Nanobody edits against an Hpt domain-containing protein

The target is an Hpt domain-containing protein from Hyphomicrobiales.

Target sequence: MSGPTSGSIHNRFRKRCRREHDWIDELINRNEPLSSDEEAELILRVHSLAGAGGTFGYPEISERALRTEQVMRETSCTGPESREAVEALLQALEAAAEE

Starting nanobody, numbered sequentially along the chain: QVQLVESGGGLVQAGGSLRLSCAASGLTSPPLLMGWFRQAPGKEREFVAAINFLGSTYYADSVKGRFTISRDNSKNTQYLQMNSLKPEDTAVYYCAADLFGDDVKRDDYLYWGQGTQVTVSS

Backbone model:
Amino acid sequence: MSGPTSGSIHNRFRKRCRREHDWIDELINRNEPLSSDEEAELILRVHSLAGAGGTFGYPEISERALRTEQVMRETSCTGPESREAVEALLQALEAAAEE
Amino acid sequence: QVQLVESGGGLVQAGGSLRLSCAASGLTSPPLLMGWFRQAPGKEREFVAAINFLGSTYYADSVKGRFTISRDNSKNTQYLQMNSLKPEDTAVYYCAADLFGDDVKRDDYLYWGQGTQVTVSS
């Protein structure tokens, strides 16, 4: 009988990283203001990534997600500091997804 | 480190109701999915209900309209309200939580509780 393996769990997390990367990238770069629902969902996804990165051994994802969440809450979801933080997070997500 | 603890199971007459609770501890952020699966003697574990972190709900056809899932993210707790219970609902009910978001209904969630017995007598 099969069961989850370390490689199977990491593959599932890599697929999540690809989905999150693509969703965030599209949202941030579409040249339209975010709705309040979109802002809330973005913050929730970033918050979730911060926890999941630590769980699966991806400290760069956790660190960059925490920074991104902090900046978004202190300023705005699409201001220049937030865009810079999001770009760094997207790089970490892409790196995990391509492993 | 992560623990899921179910409560609320028991014996009930057909047509009755039970409310299951599942409390999660040790999580660093809310899981993407929380759900319930059940296993009757001699059968494979089957999907019952799930709720994602945005509040969307999913149900097995056999329980739609009778069961309602909800979650409280501030407590990392989910609830399953089971109404109009039938003897066919007799099973061990397992709480589950997932961090991947692949397929809501697959029984490969990352974290599982120990199960709580629900017995519906005719």

Every structure and binding outcome here comes from computation rather than experiment.

1. D102E, in CDR3, is predicted to improve binding over the starting design. Binder Asp102 forms a salt bridge with target Arg12; Glu102 keeps it and also rests against that arginine, as binder Asp108 now does. The extra methylene probably adds contact without sacrificing charge. This mutant becomes the baseline, the design on which further edits are made.

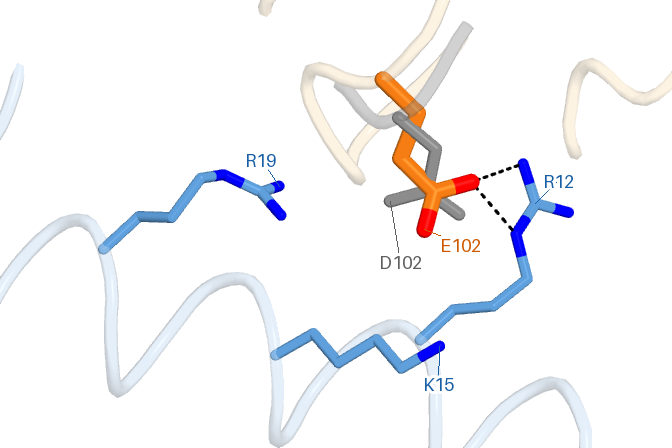
D102E beside target Arg12, Lys15 and Arg19, with the old side chain gray, the new one orange and target residues blue. Throughout, dashed lines are the polar contacts of just the one model drawn; the text goes by what most predictions agree on, which may be fewer bonds.

2. With S56N in CDR2 and D98E in CDR3, predicted affinity decreases sharply. Binder Ser56 makes no lasting target contact, whereas Asp98 pairs with target Arg12. The mutant cannot be placed reliably on the target, and either edit could be responsible. Both are dropped.

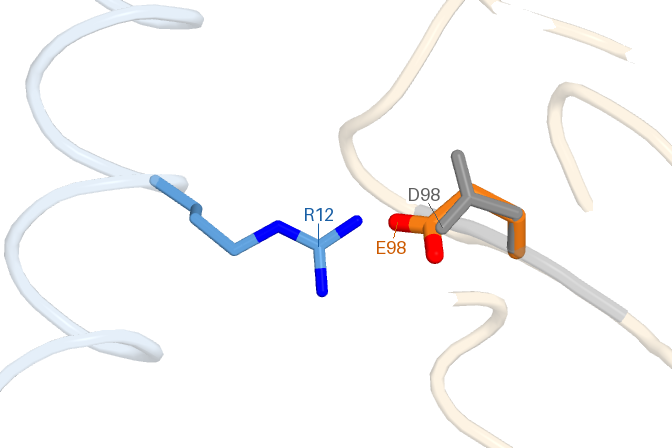
D98E near target Arg12, overlaid on the baseline pose.

3. The CDR3 pair G101S and D108E scores far below the baseline, which stands. Binder Gly101 only grazes target Arg19, but Asp108 holds target Arg12 through a salt bridge and a backbone hydrogen bond. No dependable complex emerges. A longer acid may upset this close arrangement, although the serine's part cannot be separated.

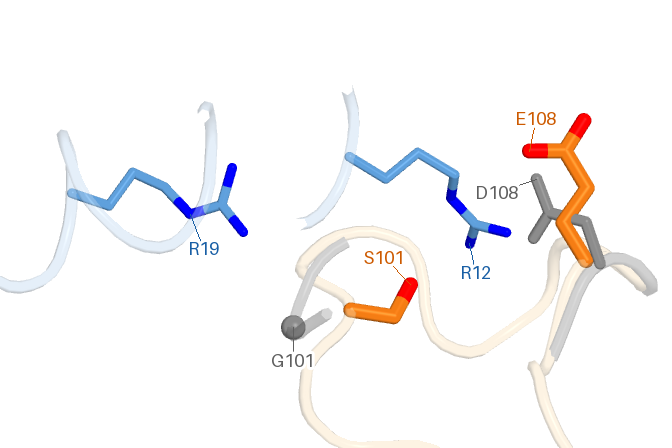
D108E and G101S near target Arg12 and Arg19, overlaid on the baseline pose.

4. L32E in CDR1 and L54R in CDR2 are together predicted to impair binding severely, and are discarded. Binder Leu32 lies against target Arg16, and Leu54 against target Glu41. Each edit offers a complementary charge, yet the binding mode becomes uncertain. The leucines may be valuable for covering the hydrocarbon stems of these charged residues.

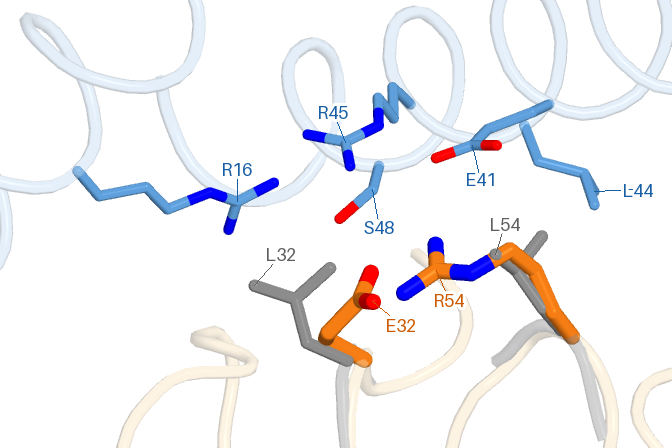
L54R and L32E with target Arg16, Glu41, Leu44, Arg45 and Ser48, overlaid on the baseline pose.

5. Combining P30Y in CDR1 with F100W in CDR3 gives a mutant far inferior by the score. Binder Pro30 contacts target His47, while Phe100 nestles among target Ile9, Arg12, Phe13 and Phe56. With no trustworthy model of the new complex, crowding by either larger ring is only a conjecture. Neither edit is kept.

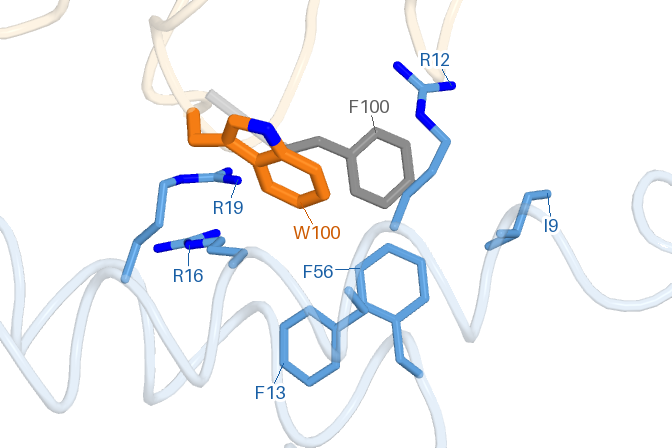
F100W among target Ile9, Arg12, Phe13, Arg16, Arg19 and Phe56, overlaid on the baseline pose.

6. For P30A with the CDR3 edit L110I, predicted affinity is much lower. Binder Ala30 gives up proline's contact with target His47 and merely brushes Ser48. Ile110 retains leucine's contact with target Ile9 but not with Phe56. Binder Thr28 and Ser29 also lose hydrogen bonds to the target backbone, though Ser29 settles against target Gly51. Both edits appear to loosen the fit, and the baseline stays.

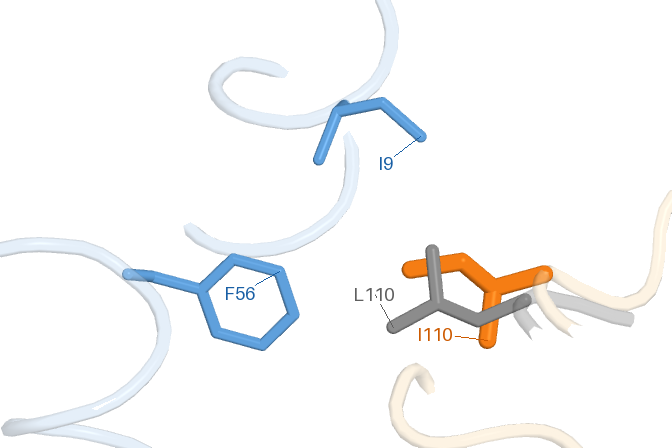
L110I beside target Ile9 and Phe56.

7. F100M and Y111S, both in CDR3, score well below the baseline and are set aside. Binder Phe100 occupies its largely hydrophobic site, whereas Tyr111 hardly reaches target Thr55. The mutant has no convincing docked position. Flexible methionine may replace a flat ring poorly, or the tyrosine may support the loop.

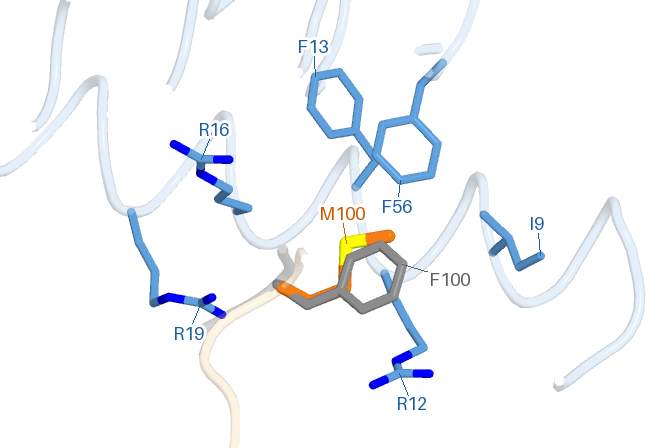
F100M among target Ile9, Arg12, Phe13, Arg16, Arg19 and Phe56.

8. With P30L and G101S, predicted affinity increases. Binder Leu30 keeps proline's contact with target His47, extends to Ser48 and hydrogen-bonds to it through the backbone; unlike proline, leucine has an amide hydrogen to donate. Ser101 remains peripheral. Binder Ser29 gains contacts with target Gly51 and Ala52, Thr28 loses its bond to target Gly51, and Glu102 trades its salt bridge to target Arg12 for one to target Arg45. The contacts suggest a role for leucine without isolating it. Both edits enter the baseline.

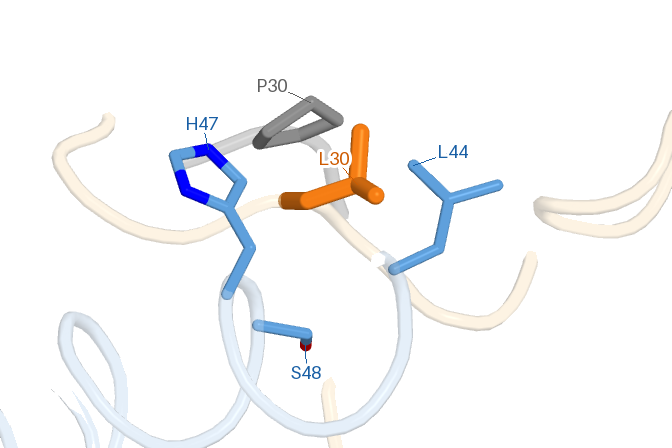
P30L beside target Leu44, His47 and Ser48.

9. L30I alone is predicted to impair binding greatly. Binder Ile30 still touches target His47 and keeps the backbone hydrogen bond to Ser48, but no longer lies snugly against that serine. Binder Ser29 loses its bond to the backbone of target Ala52. Branching next to the main chain seems to fit this helical surface poorly, so leucine stays.

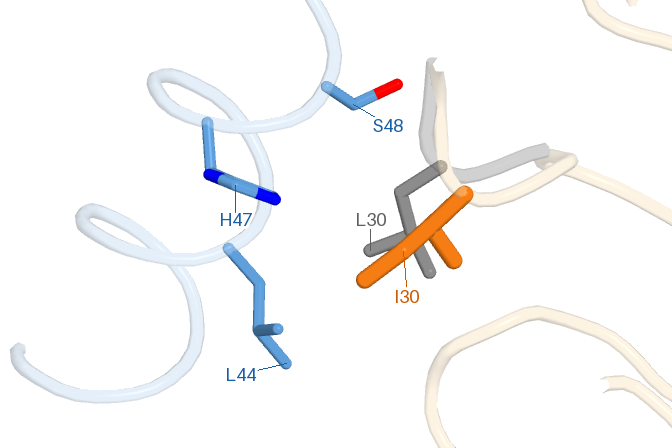
L30I beside target Leu44, His47 and Ser48.

10. The CDR3 pair D98E and V104P is superior by the score and becomes the baseline. Binder Glu98 preserves aspartate's salt bridge with target Arg12, and neither Val104 nor Pro104 engages the target consistently. Binder Thr28 regains its bond to target Gly51, Ser29 exchanges a bond to target Ala52 for one to Ser48, and Glu102 leans on target Arg19. Proline may stiffen the loop, but the credit is unresolved. Against mutant 2, the result suggests that Glu98 is judged differently according to its accompanying residues.

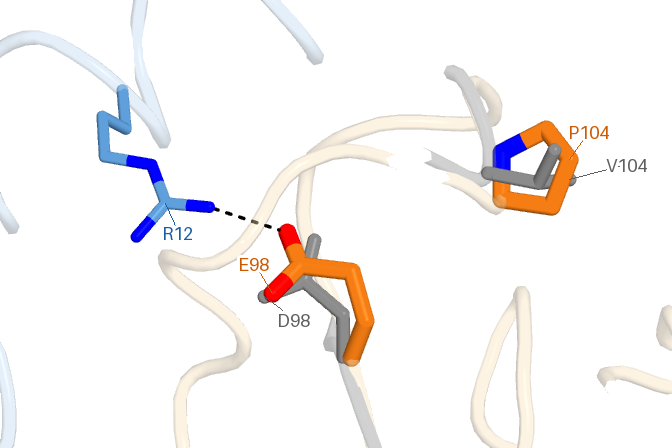
D98E and V104P with target Arg12.

11. Predicted affinity is far lower after the reversion L30P. Binder Leu30 by now spans target Leu44, His47 and Ser48, and the proline mutant yields no reliable complex. Although earlier baselines accommodate proline, this one probably relies on leucine's reach and backbone hydrogen bond. Leu30 is retained.

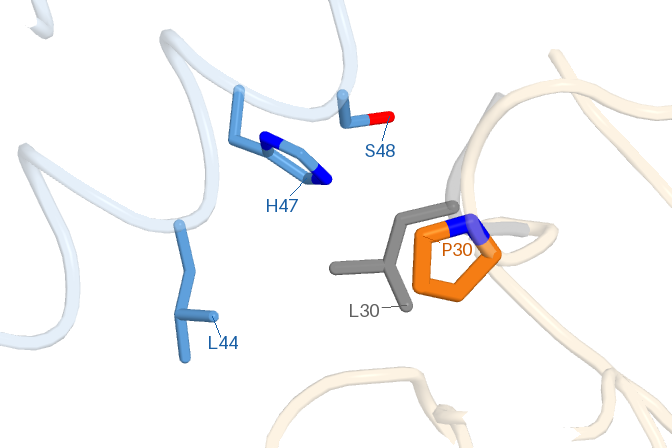
L30P beside target Leu44, His47 and Ser48.

12. E98Q scores far below the baseline. Neutral Gln98 loses the binder's Glu98 salt bridge to target Arg12 and finds no steady replacement. Contacts of binder Thr28, Phe53 and Glu102 with target Gly51, Glu41 and Arg19, respectively, also disappear. Because the two side chains are similar in size, negative charge is the likely requirement, and Glu98 stays.

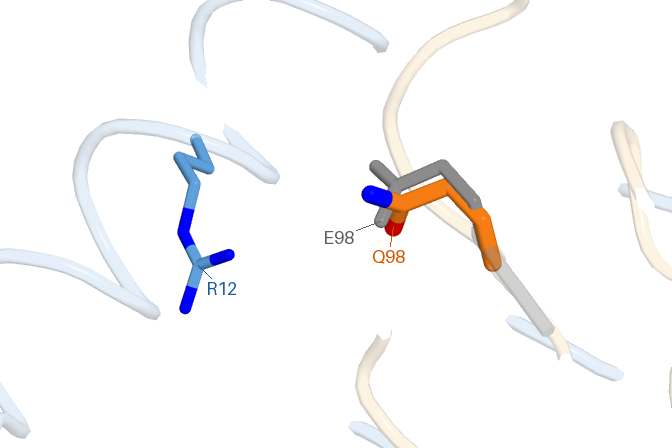
E98Q beside target Arg12.

13. E98D with Y111H is predicted to impair binding markedly, and neither is adopted. Binder Glu98 pairs with target Arg12, Tyr111 skims target Phe56, and the mutant's placement is uncertain. Asp98 makes the same salt bridge in earlier baselines, so the cause may be the histidine or a loop that now needs the longer acid.

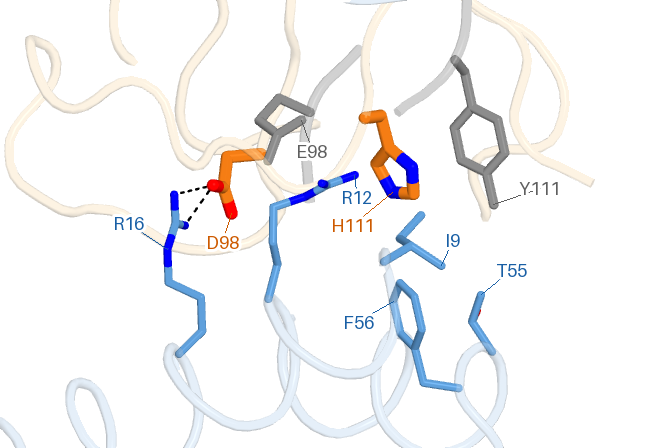
E98D and Y111H with target Ile9, Arg12, Arg16, Thr55 and Phe56.

14. Y109L, in CDR3, is much inferior by the score. Binder Tyr109 has only marginal contact with target Pro4, yet the leucine mutant lacks a credible binding mode. The contacts do not explain this; the ring may help shape the loop. Tyr109 remains.

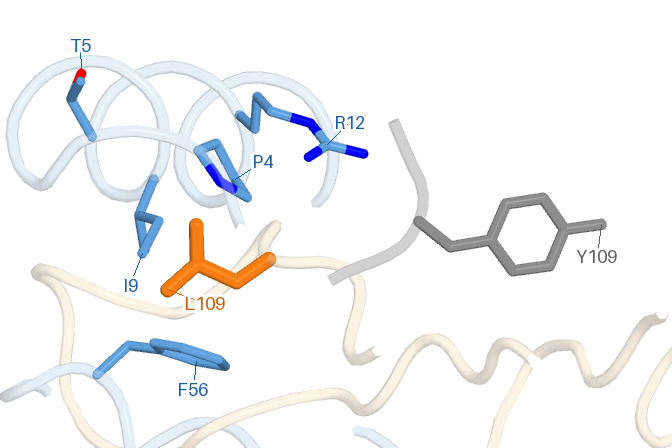
Y109L near target Pro4, Thr5, Ile9, Arg12 and Phe56, overlaid on the baseline pose.

15. Predicted affinity decreases steeply with S29N in CDR1 and S101I. Binder Ser29 hydrogen-bonds to target Ser48 and fits against Gly51 and Ala52, whereas Asn29 only skirts that surface. Binder Ile101 leans on target Arg12, where serine just grazes Arg19. The nanobody shifts, pulling its Leu30 off target Leu44 and His47 and breaking its Thr28 bond to target Thr55. Either larger residue could drive the movement, and both are dropped.

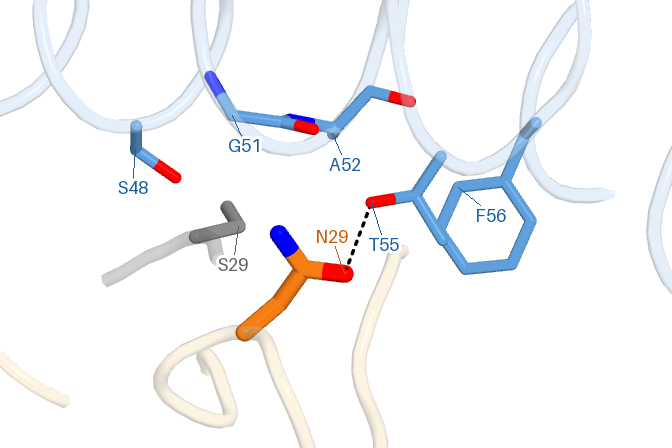
S29N near target Ser48, Gly51, Ala52, Thr55 and Phe56.

16. S29H with L32E also scores far below the baseline, which is unchanged. The edits replace the binder's small serine beside target Gly51 and Ala52 and its leucine against target Arg16, leaving no well-defined complex. Histidine may be too bulky for so close an approach, but Glu32, shared with mutant 4, is equally suspect.

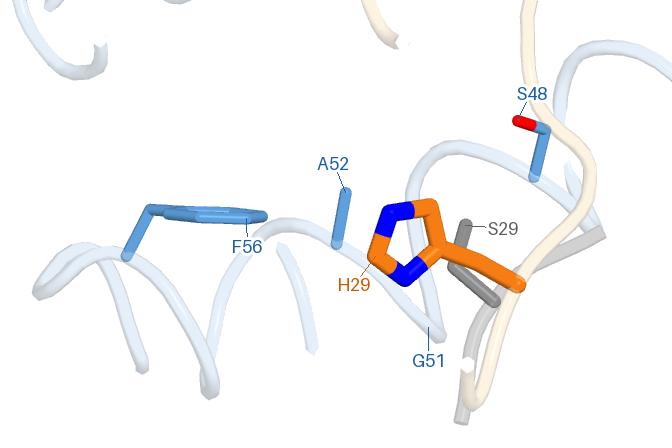
S29H near target Ser48, Gly51, Ala52 and Phe56.

17. For L32T with L110R, predicted affinity is far lower. Binder Leu32 covers target Arg16, and Leu110 sits among target Pro4, Ile9 and Phe56. The mutant cannot be docked with confidence. Threonine offers less hydrocarbon surface, and arginine brings charge to a nonpolar patch near target Arg12; either could be costly. Both leucines stay.

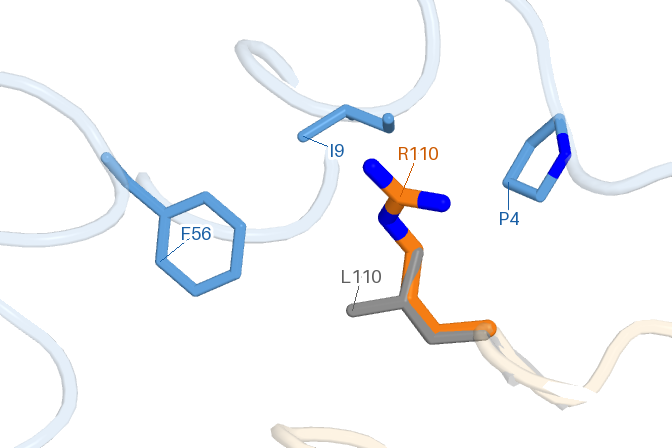
L110R near target Pro4, Ile9 and Phe56, overlaid on the baseline pose.

18. F53R, in CDR2, is predicted to impair binding severely and is not kept. Binder Phe53 lies across target Glu41, Leu44 and Arg45, while the arginine mutant has no dependable placement. Any attraction to target Glu41 is probably outweighed by the loss of the ring and repulsion from target Arg45.

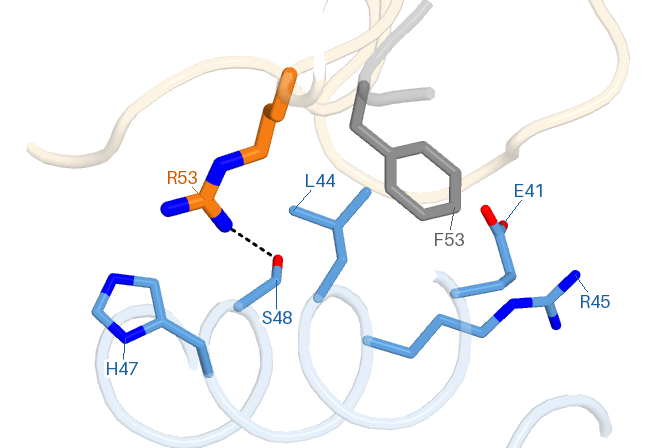
F53R near target Glu41, Leu44, Arg45, His47 and Ser48.

19. F100Y with Y111F is far inferior by the score, leaving the baseline in place. Binder Tyr100 keeps phenylalanine's contacts, including a backbone hydrogen bond to target Arg19, and adds Arg16. Phe111 loses tyrosine's faint touch on target Phe56, and binder Leu30, Phe53 and Leu99 lose contact with target His47, Glu41 and Phe56, respectively. Adding one hydroxyl or removing the other may disturb the wider fit despite the local gain.

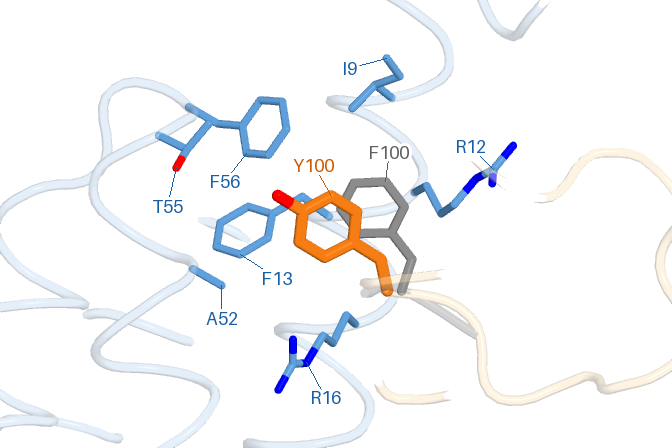
F100Y among target Ile9, Arg12, Phe13, Arg16, Ala52, Thr55 and Phe56.

The best design overall is mutant 10, carrying P30L, D98E, G101S, D102E and V104P. It scores far above the starting nanobody, and its interface is modelled with confidence.

Final sequence: QVQLVESGGGLVQAGGSLRLSCAASGLTSLPLLMGWFRQAPGKEREFVAAINFLGSTYYADSVKGRFTISRDNSKNTQYLQMNSLKPEDTAVYYCAAELFSEDPKRDDYLYWGQGTQVTVSS

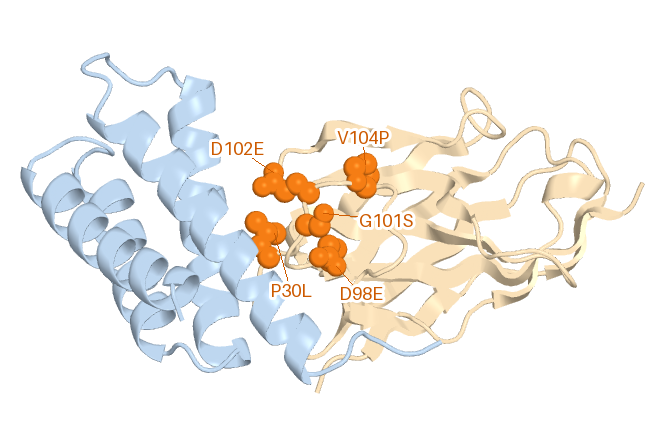
The final complex, with the target pale blue, the binder pale orange and side chains that differ from the start as orange spheres.

The predictions favor a binder that meets this target's arginines with acids: Glu98 and Asp108 at target Arg12, and Glu102 at target Arg19 and Arg45. Beside these, they favor the binder's nonpolar Leu99, Phe100 and Leu110 over the patch around target Ile9, Phe13 and Phe56. In CDR1, binder Thr28 and a small Ser29 supply hydrogen bonds along the helix from target Ser48 to Thr55, while Leu30 fits against target Leu44, His47 and Ser48. Binder Leu32, Phe53 and Leu54 provide hydrophobic cover for target Arg16, Glu41, Leu44 and Arg45.

Single edits give the clearest guidance on what to avoid in the binder: isoleucine or proline at 30, a neutral amide at 98, arginine at 53 and leucine in place of Tyr109. Paired edits argue more tentatively against enlarging Ser29, lengthening Asp108 or replacing Leu32, Leu54, Phe100, Leu110 or Tyr111. Above all, the predictions favor keeping well-fitted hydrophobic side chains, even where a nearby target charge appears to invite a new salt bridge.